Q: The target is Immunity protein 22 from Alysiella filiformis, with the sequence: MLLTDVSKRMVAIWLGTCDRDSEAELQYMNKTGKRKSQLSKDLNSPIDLDLFLWQTTDNDEILPVEQLVKQLHCDYDVDEIVRVAKEKGVLAGNRMFSYHFSEFTENEPNKSYCGLTFIGNFKMF

The starting minibinder is: MEDLIERFIRARREVKRIMREELGREIDKAQAVSIVIAVLRGKLLEKVPPRVHRELEREVRRIIYGQ

A model of the two together, with the target as the first chain:
């Protein structure tokens, strides 16, 4: 479940490798008419595009996680994010999702989010 | 009073304006957010001249901390 609280200055981070082609990835993220996107269902929350970022490496290149976060300008607590990612088996990828001013709590351990893994909640600044 | 999310969005827009006007660079939302966060965390901005870096730092901090 996603909870937004401005006072905590937290960001929820996902990292990994997209598991589908470009059309299916867009379908995962986007509403179909009035229906919730699968992304919104997976987060159990509406998606606020002012808080949510979906980032892709250049040419979908799969990079070691250290280079992935650098290319995607992951300027939060990068060392901790990389450490937790490796603990969760995310050693490389081509995507990062971030949801600002929010904390996420997984309902399902090891759930895949369009091929990405939820890494954790980290301090923004 | 403007809340912190509204200030964050405004800081993001101001970063985009400064990058366009001072460097002729059009940056996307993710890049602008990255610059806001980097500045608030005190990180150096690679490939940004010192004068523009100081302007970005000054304006982002003014917007976020309410000067």
């Amino acid at each position: 479940m996603l909870l937004t609280d401005v006072s905590k200055r937290m960001v929820a981070i996902w990292l990994g490798t997209c598991d589908r082609d470009s059309e299916a990835e867009l379908q995962y993220m986007n509403k179909t008419g009035k229906r919730k996107s699968q992304l919104s269902k997976d987060l159990n929350s509406p998606i606020d595009l002012d808080l949510f970022l979906w980032q892709t490496t250049d040419n979908d290149e799969i990079l070691p996680v250290e280079q992935l976060v650098k290319q995607l300008h992951c300027d939060y607590d990068v060392d901790e994010i990389v450490r937790v990612a490796k603990e969760k088996g995310v050693l490389a990828g081509n995507r990062m999702f971030s949801y600002h001013f929010s904390e996420f709590t997984e309902n399902e351990p090891n759930k895949s989010y369009c091929g990405l893994t939820f890494i954790g909640n980290f301090k923004m600044f | 009073m403007e809340d912190l999310i509204e200030r964050f969005i405004r800081a993001r827009r101001e970063v985009k304006r400064i990058m366009r006007e001072e460097l002729g660079r059009e940056i996307d939302k993710a890049q602008a957010v990255s610059i806001v966060i980097a500045v608030l965390r005190g990180k150096l901005l690679e490939k940004v001249p010192p004068r523009v870096h100081r302007e970005l730092e000054r304006e982002v901090r003014r917007i976020i901390y309410g000067q």

A: All structures and binding effects discussed here are computed predictions, not measurements.

Q: The first step puts I9T and I37Y into the binder. What happens?

A: Predicted binding is greatly reduced. In the starting design, Ile9 on helix 1 rests against the target's Asp50, and Ile37 on helix 2 meets the target's Asp75, Tyr76 and Met124. The variant has no reliable bound structure, so neither mutation can be singled out. The starting design remains the parent, the best design so far, on which each step builds.

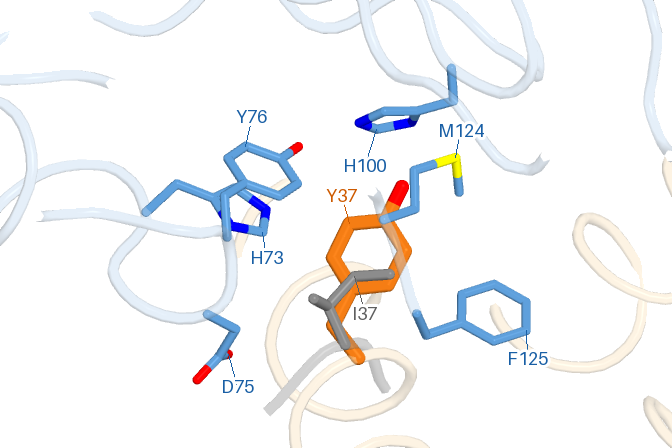
I37Y near the target's Asp75, Tyr76 and Met124, with the old side chain gray, the new one orange and target residues blue. Throughout, dashed lines are the polar contacts of just the one model drawn; the text follows the consensus of the predictions, so the two can differ.

Q: What about V33I with R41G, both on helix 2?

A: The pair underperforms in silico. Ile33 keeps valine's contacts with the target's Leu53 and His100. Arg41, however, hydrogen-bonds to the target backbone at Asp75 and Met124 and lies against Tyr76 and Phe125, whereas glycine makes no lasting contact. The salt bridge from the binder's Lys43 to Asp75 also goes. Losing arginine is the likelier cause, though the step does not isolate it.

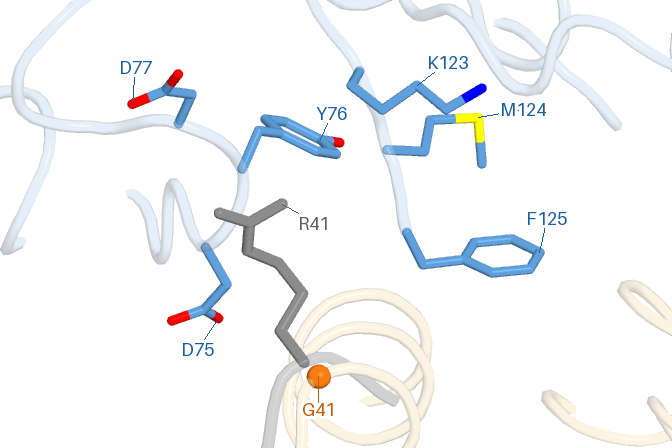
R41G with the target's Asp75, Tyr76, Met124 and Phe125.

Q: How does A30P fare, near the start of helix 2?

A: Predicted binding is essentially unchanged. Ala30 touches the target's Leu53 and Gln55, and proline keeps only Gln55. The binder's Arg41 also loses its hydrogen bond to Met124. Proline is often tolerated in a helix's first turn, which may be why it costs so little. The parent keeps alanine.

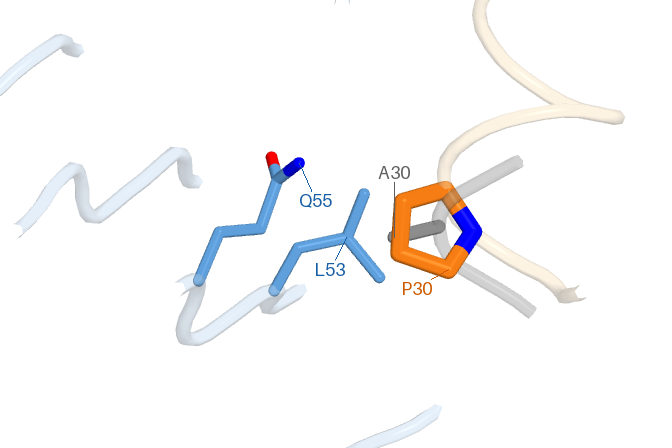
A30P beside the target's Leu53 and Gln55.

Q: And I37Y by itself?

A: The predicted effect is strongly negative. Tyrosine retains isoleucine's three partners and adds the target's His100 and Phe125, but its neighbors suffer: the binder's Ser34 no longer packs against His73, nor Arg41 against Tyr76 and Phe125. The large ring seems to crowd the site, so touching more of the target need not mean fitting it better.

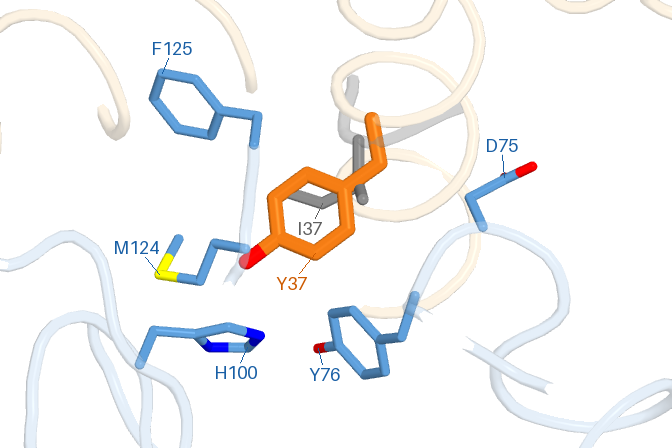
I37Y among the target's Asp75, Tyr76, His100, Met124 and Phe125.

Q: What does A38L do, one position along?

A: It improves predicted binding, and this variant becomes the parent. Like alanine, leucine contacts the target's Asp75, and the larger side chain may cover that loop more fully. The contacts alone don't explain the gain, since the binder's Ile37 loses Asp75, and Arg41 loses both its Tyr76 packing and its hydrogen bond to Met124.

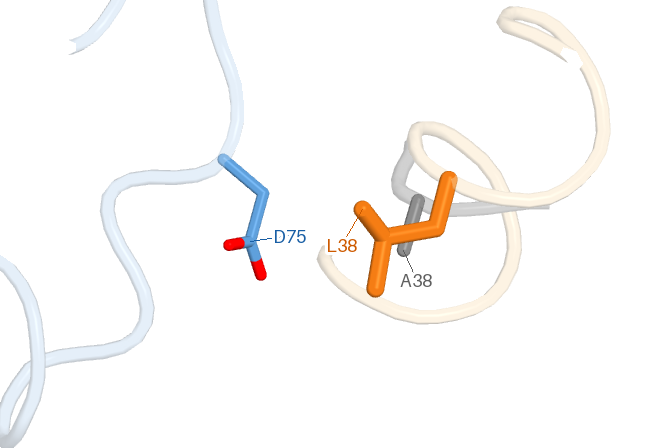
A38L next to the target's Asp75.

Q: Next come S34D and L40Y, on the same helix. What is the result?

A: They underperform badly in silico, with no dependable bound structure. In the parent, Ser34 touches the target's His73 and hydrogen-bonds to Asp75, while Leu40 sits against the target's Phe125. Aspartate could repel Asp75, and tyrosine could be too bulky for leucine's place, but the two effects cannot be separated.

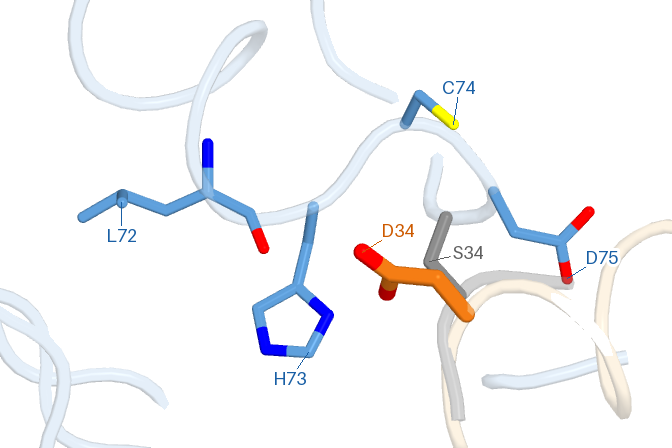
S34D near the target's His73 and Asp75.

Q: Suppose I5W on helix 1 is combined with R41M?

A: Predicted binding falls sharply. Trp5 meets the same hydrophobic target residues as isoleucine: Val6, Leu51 and Phe101. Met41 only grazes the target's Asp75 and Met124, and cannot make arginine's hydrogen bonds to the backbone of Asp75 and Tyr76. The binder's Val33 also loses His100, and Ile37 loses Tyr76. Both excess bulk and missing hydrogen bonds could contribute.

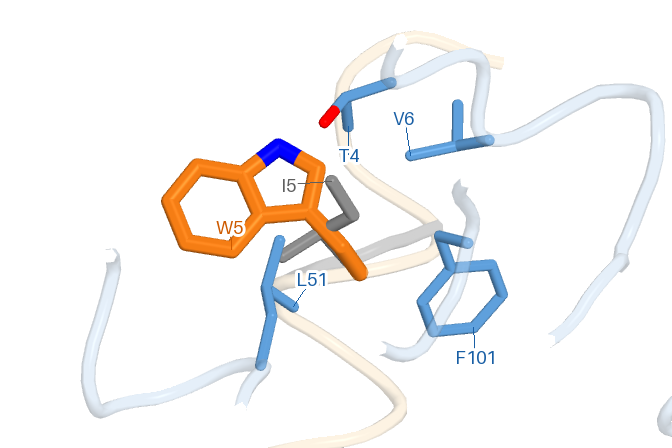
I5W with the target's Val6, Leu51 and Phe101.

Q: How about F8V together with L40E?

A: This pair has a large negative predicted effect. The binder's Phe8, on helix 1, spans the target's Phe101 and Met124, but the smaller valine reaches only Phe101. Glu40 still touches the target's Phe125, placing a charge against a nonpolar ring, and the binder's Arg41 loses that ring. Each mutation plausibly weakens the hydrophobic packing.

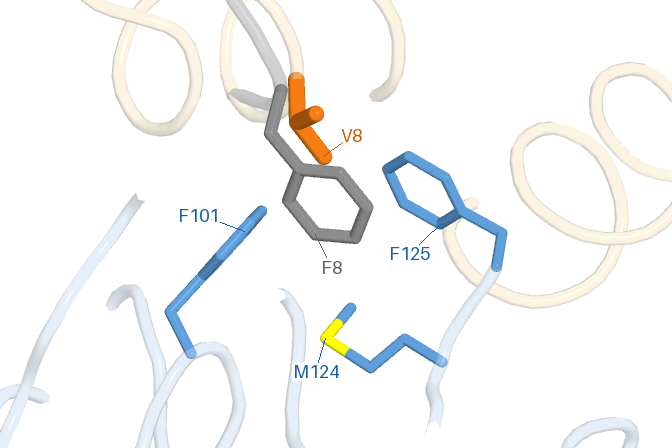
F8V near the target's Phe101, Met124 and Phe125.

Q: What comes of L4M, early in helix 1, with L40W?

A: The variant greatly underperforms the parent in silico. Met4 contacts the target's Phe101 and Trp40 its Phe125, just as the leucines do, and the binder's Phe8 even gains His100. These contacts don't account for the drop. Shape may matter as well as hydrophobicity, but neither mutation is isolated.

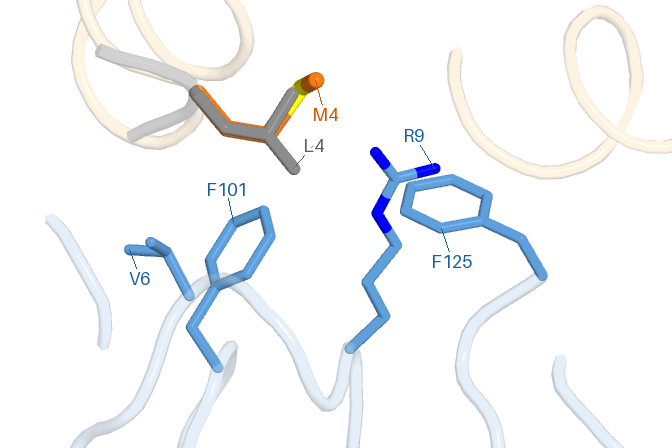
L4M with the target's Val6, Arg9, Phe101 and Phe125.

Q: What if I5H is the only mutation?

A: Predicted binding is much reduced. Histidine keeps the target's Val6 and Leu51 but loses Phe101, and the binder's Val33 slips away from His100. A polar ring probably suits this nonpolar patch poorly. The tryptophan variant also fares badly, albeit with a second mutation, which is consistent with a preference for a compact aliphatic side chain.

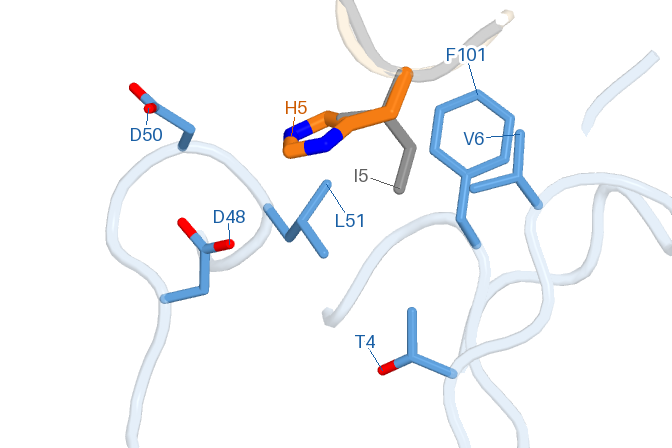
I5H beside the target's Val6, Leu51 and Phe101.

Q: And I9L paired with V33T?

A: Together they outperform the parent in silico, and both are carried forward. Leu9 still rests on the target's Asp50, and Thr33 on Leu53 and His100. The binder's Leu4 gains Val6, while Arg12 loses its salt bridge to Asp50. Leucine favors a helix more than isoleucine does, and threonine adds a hydroxyl to a valine-like shape. Either might help, but the contacts don't say which.

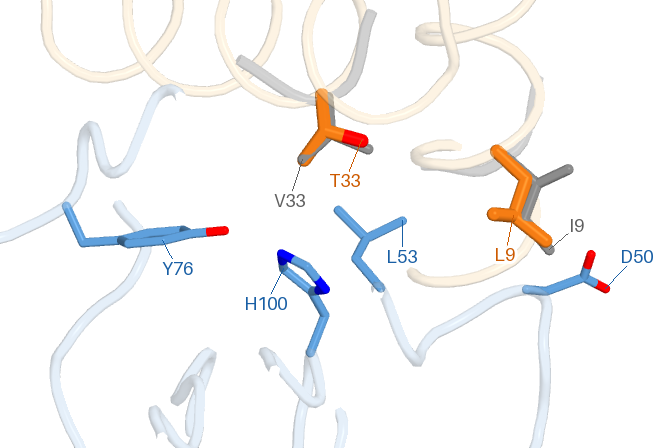
V33T and I9L with the target's Asp50, Leu53 and His100.

Q: What is the effect of Q31E, on helix 2?

A: Predicted binding stays about the same. Glutamate lies against the target's His73 as glutamine does, and the binder's Ser34 adds packing against Asp75. The new charge brings no evident benefit, so the parent is retained.

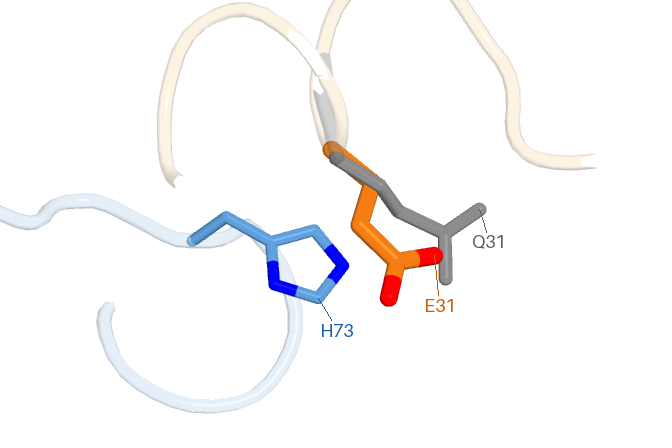
Q31E next to the target's His73.

Q: What if Q31E comes with D28S, in the loop before helix 2?

A: The predicted effect is positive, making this the new parent. Glu31 again touches the target's His73, while neither aspartate nor serine at binder position 28 holds a lasting contact. Since Q31E alone is neutral, the gain points to D28S, by itself or in combination. The contacts offer no reason, though removing a negative charge might help near an acidic target surface, or offset the one added at position 31.

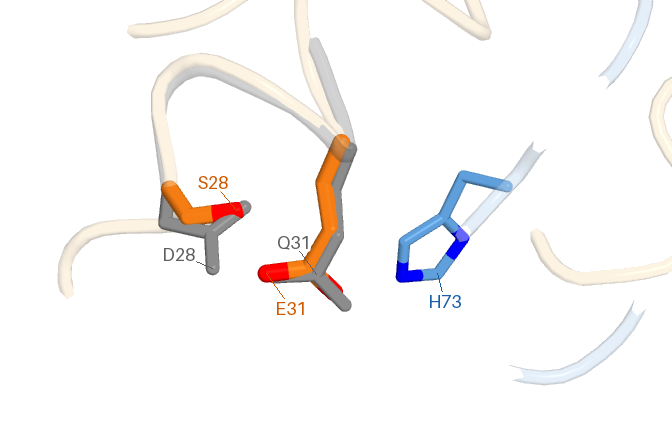
Q31E and D28S, with the target's His73.

Q: How does L40Q compare?

A: It underperforms in silico. Glutamine still reaches the target's Phe125, but a polar amide is probably a poorer partner for that ring than leucine. The variants with tyrosine, glutamate or tryptophan here also do worse, though each carries another mutation. The parent keeps leucine.

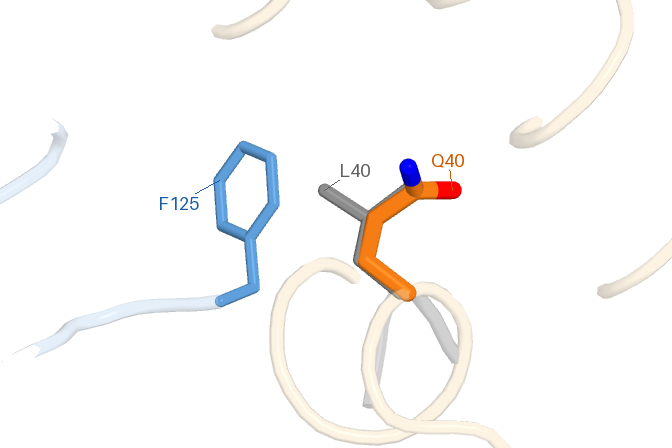
L40Q beside the target's Phe125.

Q: What happens with L4A and F8K, a turn apart on helix 1?

A: Predicted binding drops steeply, and no trustworthy bound structure emerges. The parent's Leu4 contacts the target's Val6, Arg9, Phe101 and Phe125, and its Phe8 covers Phe101 and Met124. Shrinking one and charging the other likely dismantles this hydrophobic cluster, though their shares of the loss are unknown.

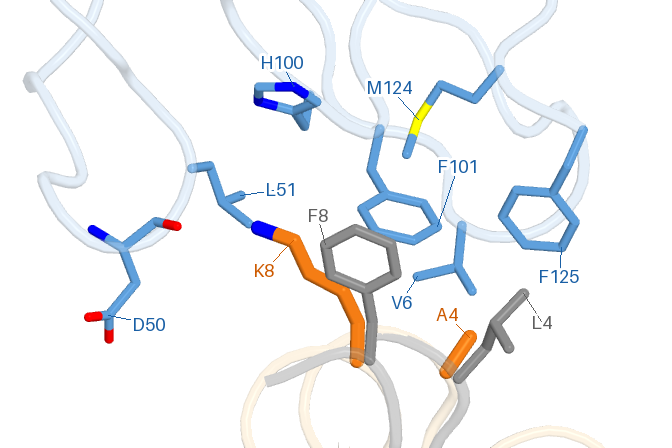
L4A and F8K, overlaid on the parent's pose, near the target's Val6, Phe101, Met124 and Phe125.

Q: And R41M alone?

A: Its predicted effect is negative. Methionine keeps the target's Phe125 but gives up the packing on Tyr76 and the hydrogen bonds to the backbone of Asp75 and Tyr76. Along with the glycine variant, this suggests that the site needs arginine's hydrogen-bond donors as well as its length.

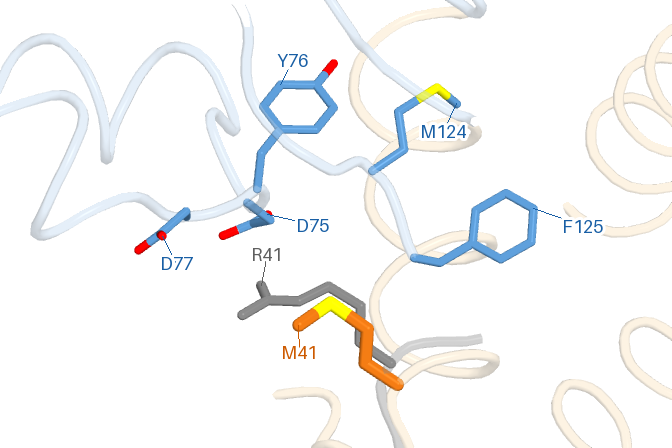
R41M with the target's Asp75, Tyr76 and Phe125.

Q: What about K29S on helix 2 with Y65K on helix 3?

A: Predicted binding is reduced. Lys29 hydrogen-bonds to the backbone of the target's Leu49 and lies along Leu53, whereas the short serine only brushes Leu53. Tyr65 has a marginal contact with the target's Phe125, which lysine does not sustain. The binder's Thr33 also loses Leu53, and Arg41 its Tyr76 packing. K29S removes more, so it is the likelier cause, without being isolated.

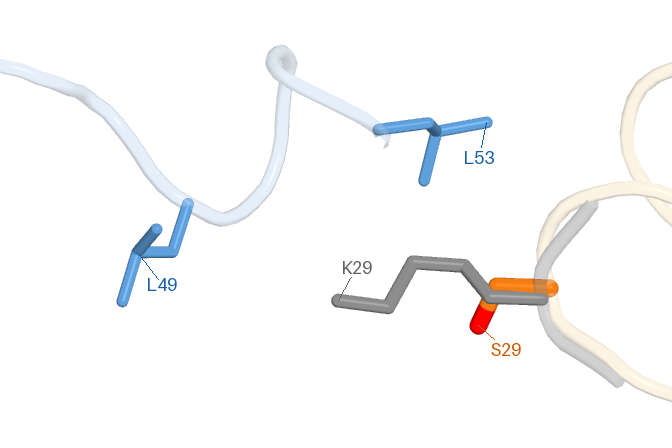
K29S near the target's Leu49 and Leu53.

Q: How does I37L fare?

A: Leucine underperforms isoleucine in silico. Both contact the target's Tyr76 and Met124, but with leucine the binder's Thr33 loses Leu53, while Ser34 gains packing on Asp75. As with tyrosine, a new shape here seems to shift the neighbors, suggesting a site that suits isoleucine's particular branching.

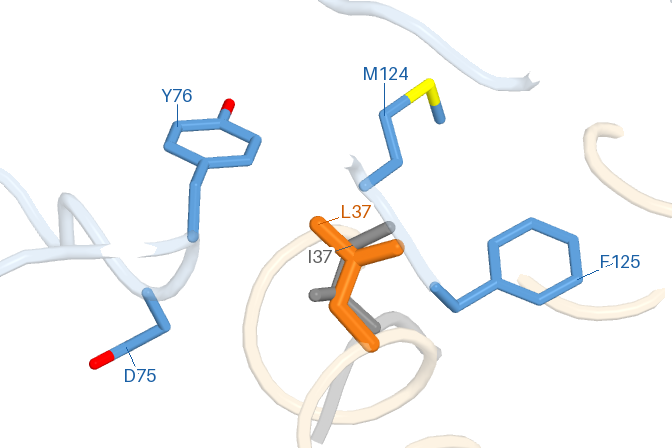
I37L among the target's Asp75, Tyr76, Met124 and Phe125.

Q: Which design is best overall?

A: It is the one carrying I9L, D28S, Q31E, V33T and A38L. It far outperforms the starting design in silico, and its interface is predicted with confidence. Its sequence is: MEDLIERFLRARREVKRIMREELGREISKAEATSIVILVLRGKLLEKVPPRVHRELEREVRRIIYGQ

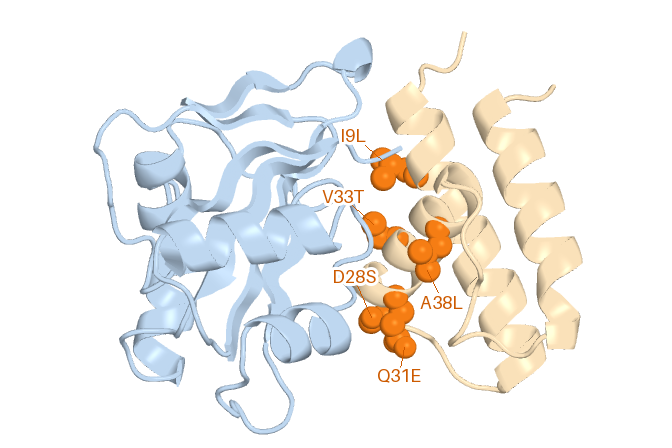
The final complex, with the target pale blue, the binder pale orange and side chains that differ from the start as orange spheres.

Q: So what does this target want from a binder?

A: The predictions favor closely fitted hydrophobic side chains, flanked by hydrogen bonds to the target's loops. On helix 1, the binder's Leu4, Ile5 and Phe8 cover the patch formed by the target's Val6, Leu51, Phe101 and Met124. On helix 2, Ile37 fits against the target's Tyr76 and Met124, Leu40 against Phe125, and Leu38 against Asp75.

Among the binder's polar residues, the predictions favor Arg41, which bonds to the backbone of the target's Asp75 and Tyr76. More tentatively, they support a long Lys29 reaching the target's Leu49 backbone and a small, neutral Ser34 bonding to Asp75. Leu9 and Thr33 are favored as a pair, as is Ser28 alongside Glu31, while positions 30 and 31 tolerate the single changes tried.

The predictions argue against tyrosine or even leucine at binder position 37, polar replacements at 5 and 40, and loss of the arginine at 41. Paired mutations also caution against large rings at 5 and 40, smaller or charged residues in place of Leu4 and Phe8, and an acid at 34, facing the target's Asp75.